The target is the type II secretion system protein GspE N-terminal domain-containing protein from Candidatus Lokiarchaeota archaeon.

Target sequence: MRARACIRCKEYMIIHANNPLNQNKIENFERKHHLHTLITVNLEEIKDQYQIIKNNGSKDSSNDNNNS

Starting minibinder: SGISADDRKIFLEHVKDNRDDIKELLTQPSLRKGFRSFFLDFMKKGSLDEQVDLMRAVVKEVGLPGLDAKAFLLSPS

Predicted structure:
């Protein structure tokens, strides 16, 4: 499994090559970090050092759906 | 073929702006292949000589004089 990671912000997102919505999210991630250094690596190489982005703009709060 | 002087300058300015981050990347064996892929994607139209020359400039900029640019680019992933 591959991840797209920003070295400056120490955050990453998972790459799902067969998902067009994932591709759009990758493009947004790359736009947000375009002045930083972005790499593509195996998830196992970074998951212990880097933070996965929160659900691509969704809040972690329970009011995202209040139930789920 | 190769890479334009303007694109080379833009890449080196990026390296300057991210010097500490790129140095950290290159000193970690598990992450250094990620930088090699990033670099080669940028330099995909460049010859090996152009790639080595630019990578030597990167190594100089980030301050890793013990890193052999050609060996790094030719190393297995």
């Amino acid at each position: 499994m591959r991840a797209r990671a920003c070295i400056r912000c120490k955050e990453y997102m998972i790459i799902h090559a067969n998902n067009p919505l994932n591709q759009n999210k990758i493009e947004n991630f790359e736009r947000k970090h375009h002045l930083h250094t972005l790499i593509t690596v195996n998830l196992e190489e970074i998951k212990d050092q880097y933070q996965i982005i929160k659900n691509n703009g969704s809040k972690d709060s329970s009011n995202d759906n209040n139930n789920s | 073929s190769g890479i334009s002087a303007d694109d080379r300058k833009i890449f080196l300015e990026h390296v300057k702006d991210n010097r500490d981050d790129i140095k950290e990347l290159l000193t970690q064996p598990s992450l250094r292949k990620g930088f090699r892929s990033f670099f080669l994607d940028f330099m995909k139209k460049g010859s090996l000589d152009e790639q080595v020359d630019l990578m030597r400039a990167v190594v100089k900029e980030v301050g890793l004089p013990g890193l052999d640019a050609k060996a790094f680019l030719l190393s297995p992933s």

All structures and binding outcomes here are computer predictions rather than measurements.

## Candidate 1

Q: Does D21H/Q28H/F38M tend to improve or spoil binding?

A: It is predicted to spoil it, so the starting design remains the reference. Binder Asp21, in helix 1, lies against target Ile7 and Arg8 and forms a salt bridge with the arginine. Binder Gln28 and Phe38 only graze the target. The candidate cannot be placed reliably; losing the charge at 21 is one plausible cause.

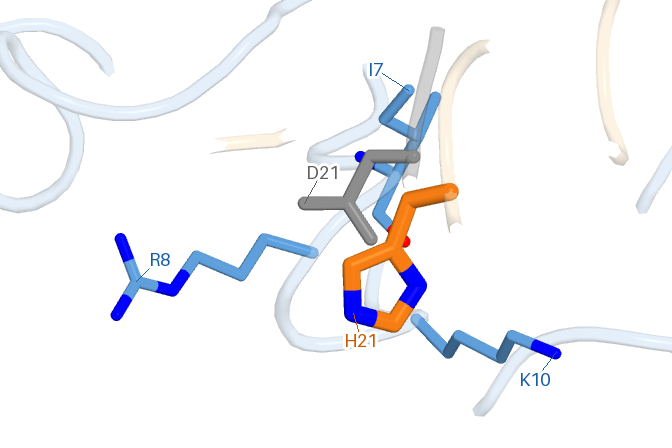
D21H beside target Ile7, Arg8 and Lys10, with the old side chain gray, the new one orange and target residues blue. Only one of the repeated predictions is pictured each time, with dashes for its possible hydrogen bonds; the text follows the consensus of the predictions, so the two can differ.

## Candidate 2

Q: What happens to binding if we go with H14Y/D17W?

A: Predicted binding gets weaker. In the reference's helix 1, His14 rests on target His36 and hydrogen-bonds to target Thr37, while Asp17 makes a backbone hydrogen bond to target Arg8. Two larger rings may crowd this patch, but no dependable complex emerges to confirm it.

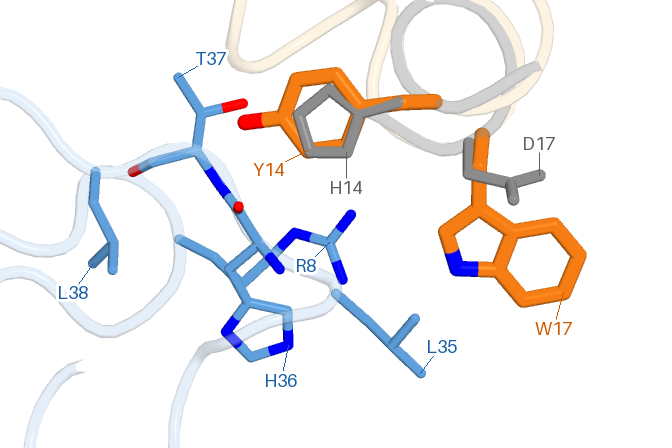
H14Y/D17W laid onto the reference pose, near target Arg8, His36 and Thr37.

## Candidate 3

Q: Is the effect of D17N/S37D on affinity positive, negative or null?

A: Positive in the model, and this becomes the reference. Binder Asn17 drops a negative charge but keeps the backbone hydrogen bond to target Arg8. Binder position 37, in helix 2, has no lasting contact before or after, and binder His14 stops resting on target His36. These contacts do not explain the gain.

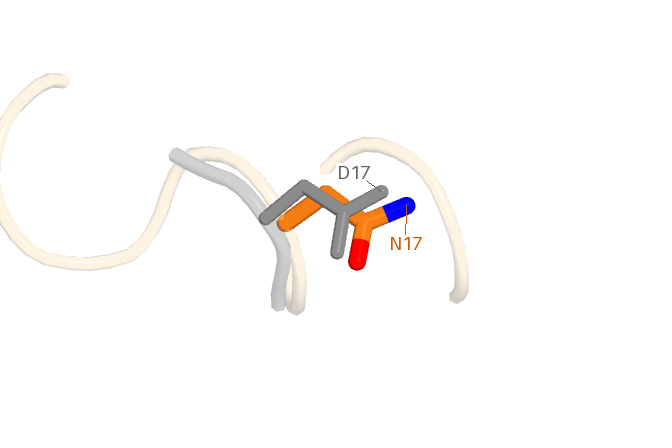
D17N, with no target residue near enough to be drawn.

## Candidate 4

Q: Does N18I improve binding or spoil it?

A: It spoils predicted binding badly. Binder Asn18, in helix 1, engages the target by hydrogen-bonding to Arg8 and the backbone of Leu35 while leaning on His36. Isoleucine's side chain cannot form hydrogen bonds, which probably explains why the candidate finds no convincing fit.

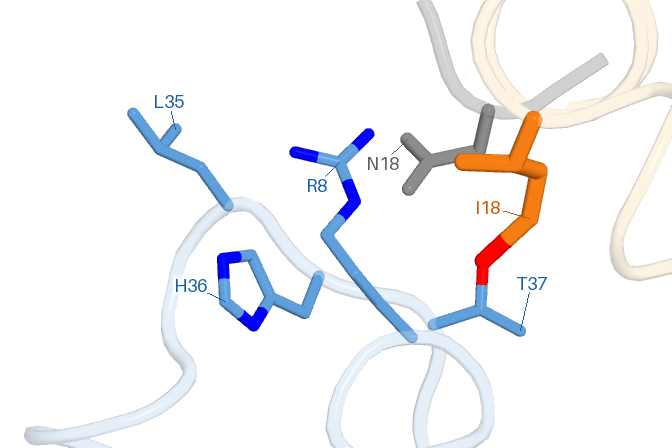
N18I among target Arg8, Leu35, His36 and Thr37.

## Candidate 5

Q: What happens to binding with L25A?

A: Computed binding improves greatly, giving a new reference. Binder Leu25, in helix 1, presses against target Ile7 and Ile39, whereas alanine just brushes Ile7. Contacts appear elsewhere: binder His14, Leu31 and Phe35 now meet target His36, Ile39 and Thr37, respectively. Leucine suits this hydrophobic patch chemically, but its bulk may hold the rest of the binder away.

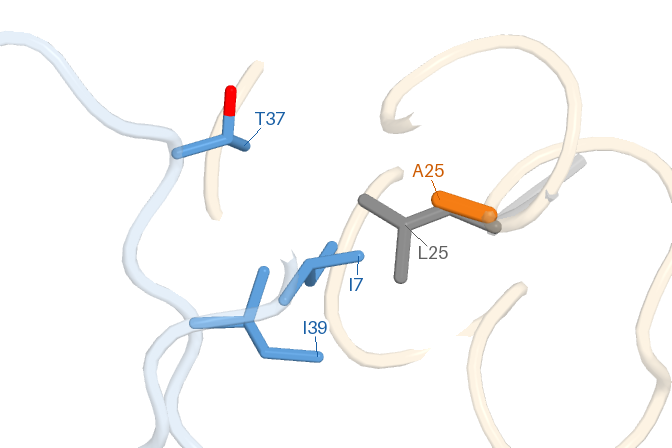
L25A facing target Ile7, Thr37 and Ile39.

## Candidate 6

Q: Is N18K/D21Q/S30R positive, negative or null for affinity?

A: Strongly negative by prediction, with no trustworthy docking. The binder gives up Asn18's hydrogen bonds and Asp21's charge, and replaces Ser30, which sits against target Glu45 from helix 2. Lysine near target Arg8 may add repulsion, though the mutations cannot be judged separately.

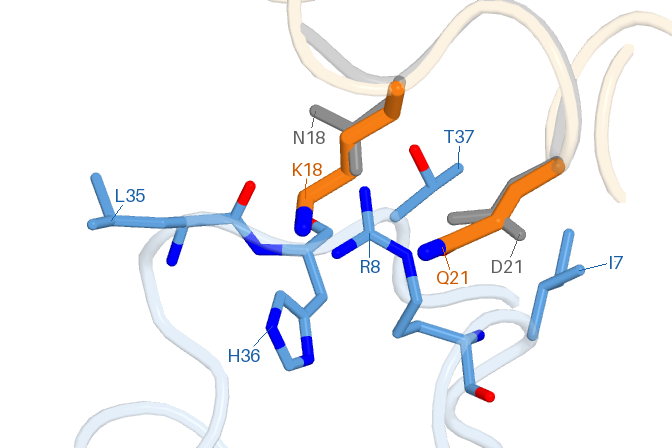
N18K/D21Q overlaid on the reference pose, by target Ile7, Arg8, Leu35 and His36.

## Candidate 7

Q: Does H14Y/N18D/D21E tend to help or harm binding?

A: It is expected to harm it greatly, and the bound arrangement is uncertain. Binder position 21 stays acidic, but Asp18 lacks the amide that probably donates a hydrogen bond to the backbone of target Leu35. Binder Tyr14 may also disturb the bond to target Thr37.

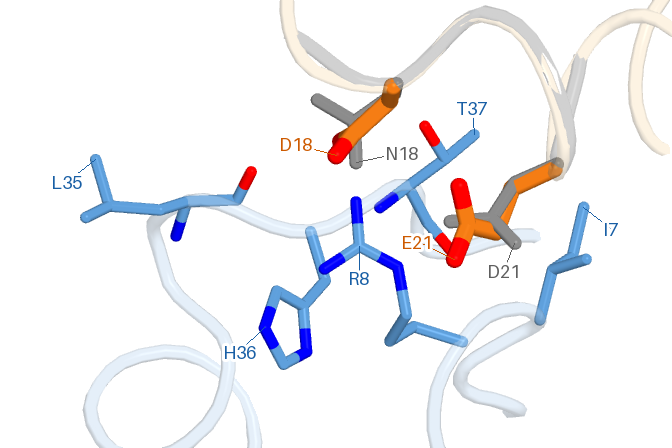
N18D/D21E laid onto the reference pose, near target Ile7, Arg8, Leu35 and His36.

## Candidate 8

Q: What does D21L/E24Q do to binding?

A: Modelled binding gets much weaker. In helix 1, binder Asp21 and Glu24 form salt bridges with target Arg8 and Lys10, respectively. Neither replacement is charged, a likely reason that no clear binding mode emerges against this basic patch.

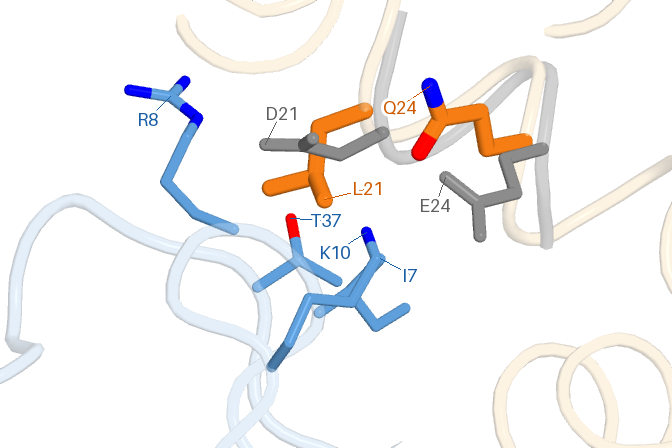
D21L/E24Q overlaid on the reference pose, beside target Ile7, Arg8 and Lys10.

## Candidate 9

Q: Is the effect of D21E/F35M/A57D positive, negative or null?

A: Positive for predicted affinity, and all three mutations enter the reference. Binder Glu21 keeps the contacts with target Ile7 and Arg8, salt bridge included. In helix 2, binder Phe35 rests on target Thr37, whereas flexible Met35 reaches the hydrophobic target pair Ile7 and Ile39. Binder position 57, in helix 3, makes no consistent contact either way. Methionine may fit better, but its contribution is not isolated.

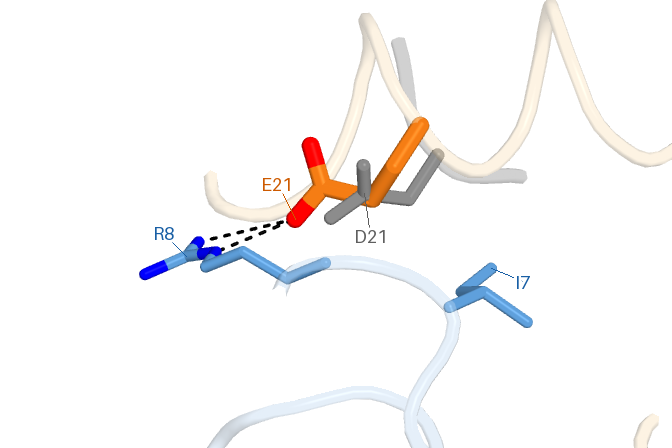
D21E next to target Ile7 and Arg8.

## Candidate 10

Q: Does E21D/L31K tend to improve or spoil binding?

A: It spoils computed binding severely. Binder Asp21 retains the salt bridge. Binder Leu31, in helix 2, skims a hydrophobic target surface of Ile39, Val41, Ile46 and Tyr50; lysine lies against Ile39 and Tyr50 and hydrogen-bonds to target Gln49. The binder shifts, and its Met35 loses target Ile39. A charge may be unwelcome on this greasy surface.

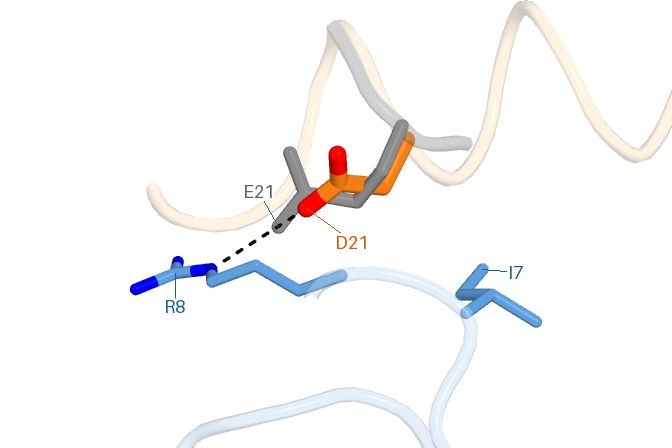
E21D beside target Ile7 and Arg8.

## Candidate 11

Q: What happens if we go with H14M/I22Y?

A: Predicted binding falls sharply. In helix 1, binder Tyr22 turns isoleucine's faint contacts with target Ile7 and Thr37 into firm ones and hydrogen-bonds to Thr37, while binder Met14 loses histidine's bond to that residue. Binder Asn17 also loses target Arg8, and binder Asn18 loses target Leu35 and His36. The damage to this polar network seems to outweigh the added packing.

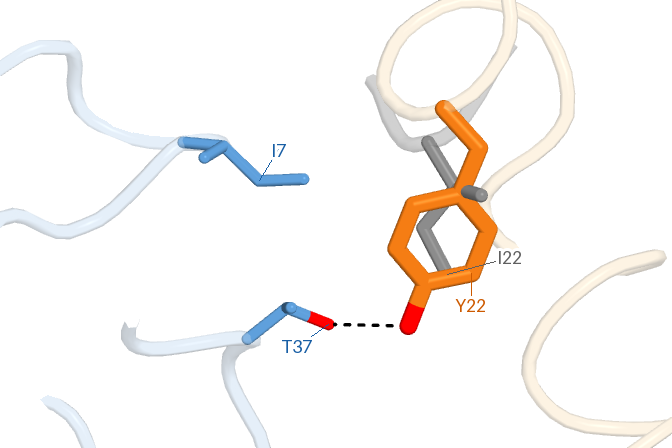
I22Y facing target Ile7 and Thr37.

## Candidate 12

Q: Is E21Q/G34R positive, negative or null for affinity?

A: Strongly negative in the model. Where glycine in helix 2 hardly reaches the target, binder Arg34 meets target Ile39 and Val41 and forms a salt bridge with target Glu45. But target Arg8 loses both its salt bridge to binder position 21 and its hydrogen bond to binder Asn18. Binder Met35 also trades target Ile39 for Thr37. The new bridge apparently cannot compensate.

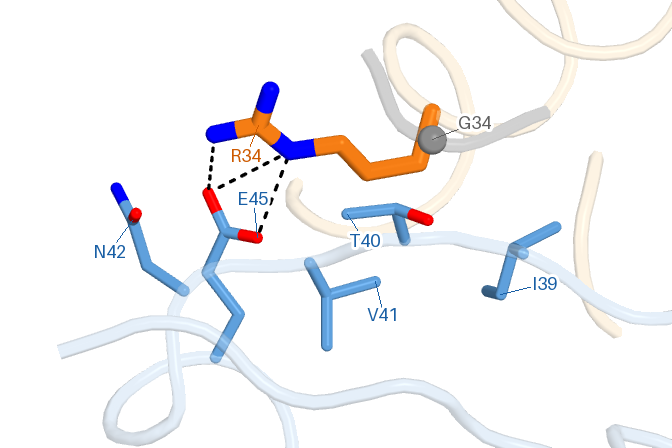
G34R near target Ile39, Thr40, Val41 and Glu45.

## Candidate 13

Q: Does H14Y/E24K/M35F improve or spoil binding?

A: It is predicted to spoil it badly, leaving no reliable placement. Binder Lys24 puts a positive charge where glutamate pairs with target Lys10, so repulsion is plausible. Replacing binder His14 and Met35 also puts contacts with target Thr37, Ile7 and Ile39 at risk.

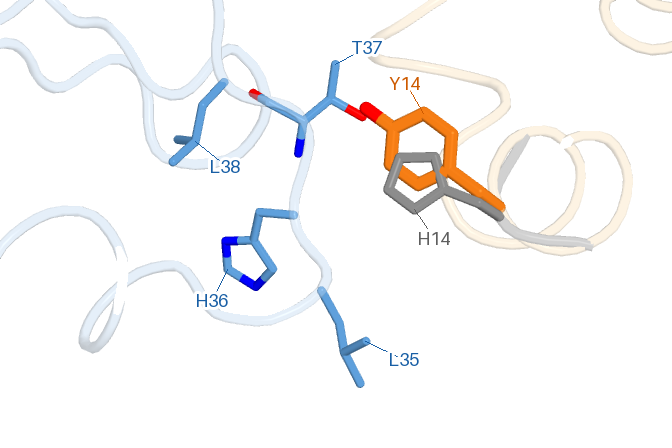
H14Y laid onto the reference pose, by target Leu35, His36, Thr37 and Leu38.

## Candidate 14

Q: What happens to binding with E21D/T27K/M35F?

A: Modelled binding gets weaker. Binder Asp21 preserves the salt bridge, and position 27, in helix 1, has no stable contact as either residue. Binder Phe35 returns to target Thr37, leaving Ile7 and Ile39. This suggests that the binder's Glu21 and Met35 are the better combination, without showing which matters more.

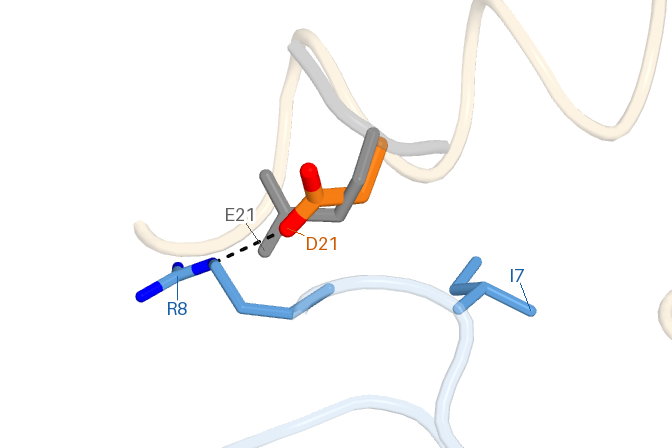
E21D with target Ile7 and Arg8.

## Candidate 15

Q: Is the effect of S30F/G34M positive, negative or null?

A: Strongly negative for computed affinity. In helix 2, binder Phe30 keeps serine's contact with target Glu45, but sets a nonpolar ring beside a charge. Binder Met34 reaches further than glycine, onto target Ile39 and Val41, while binder Met35 loses Ile39. Bulk at 34 may displace its neighbor, as arginine there also suggests.

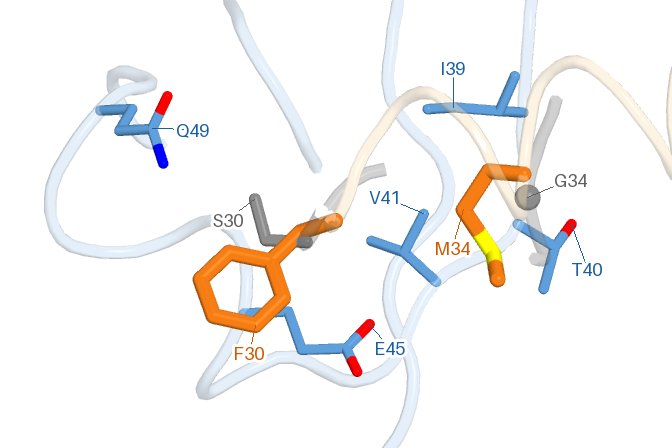
S30F/G34M near target Ile39, Val41 and Glu45.

## Candidate 16

Q: Does N17L/F38I tend to help or harm binding?

A: It is expected to harm it greatly. Binder Leu17 keeps the backbone hydrogen bond to target Arg8. In helix 2, binder Phe38 sits against target Thr37, but isoleucine contacts target Ile39 instead, and binder Met35 loses that partner. Competition for Ile39 may be responsible, though a nonpolar residue at 17 could also contribute.

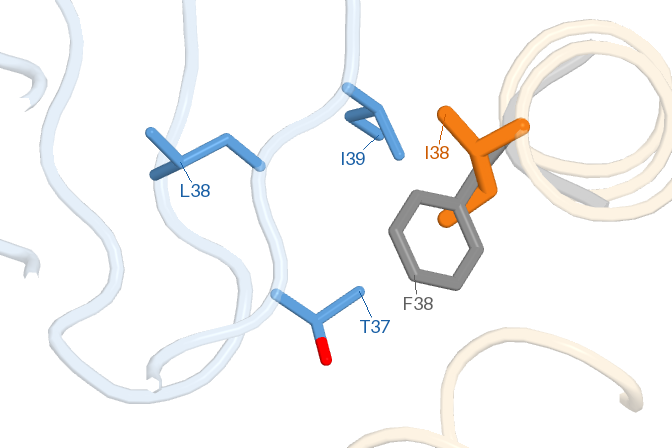
F38I beside target Thr37, Leu38 and Ile39.

## What this target wants

The best design is candidate 9, which carries D17N/D21E/L25A/F35M/S37D/A57D. It has a confidently modelled interface and is predicted to bind far better than the start.

Final sequence: SGISADDRKIFLEHVKNNRDEIKEALTQPSLRKGMRDFFLDFMKKGSLDEQVDLMRDVVKEVGLPGLDAKAFLLSPS

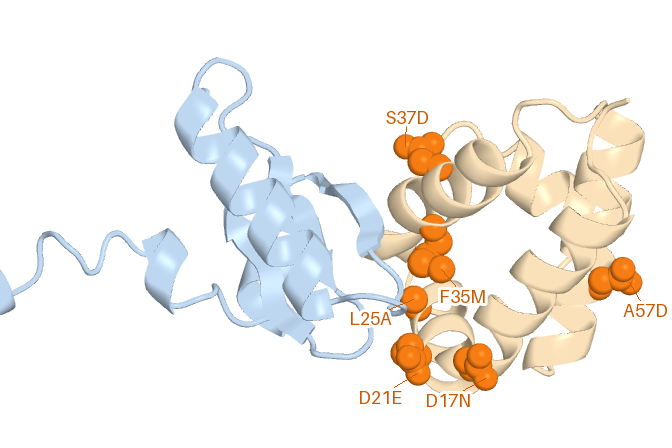
The final complex, with the target pale blue, the binder pale orange and side chains that differ from the start as orange spheres.

On binder helix 1, the predictions favor a polar face: His14 bonding to target Thr37, Asn18 linking target Arg8 and Leu35, and acids at 21 and 24 opposite target Arg8 and Lys10. At binder position 25, small alanine is strongly preferred to leucine.

On helix 2, they favor a design with Met35 against target Ile7 and Ile39, Phe38 against target Thr37, and Ser30 beside target Glu45.

They argue against replacing binder Asn18 and, less directly because the mutations come in groups, against replacing His14, removing either acid, charging position 31 or enlarging position 34. Every candidate that pulls binder Met35 off target Ile39 fares worse, even when it adds contacts elsewhere.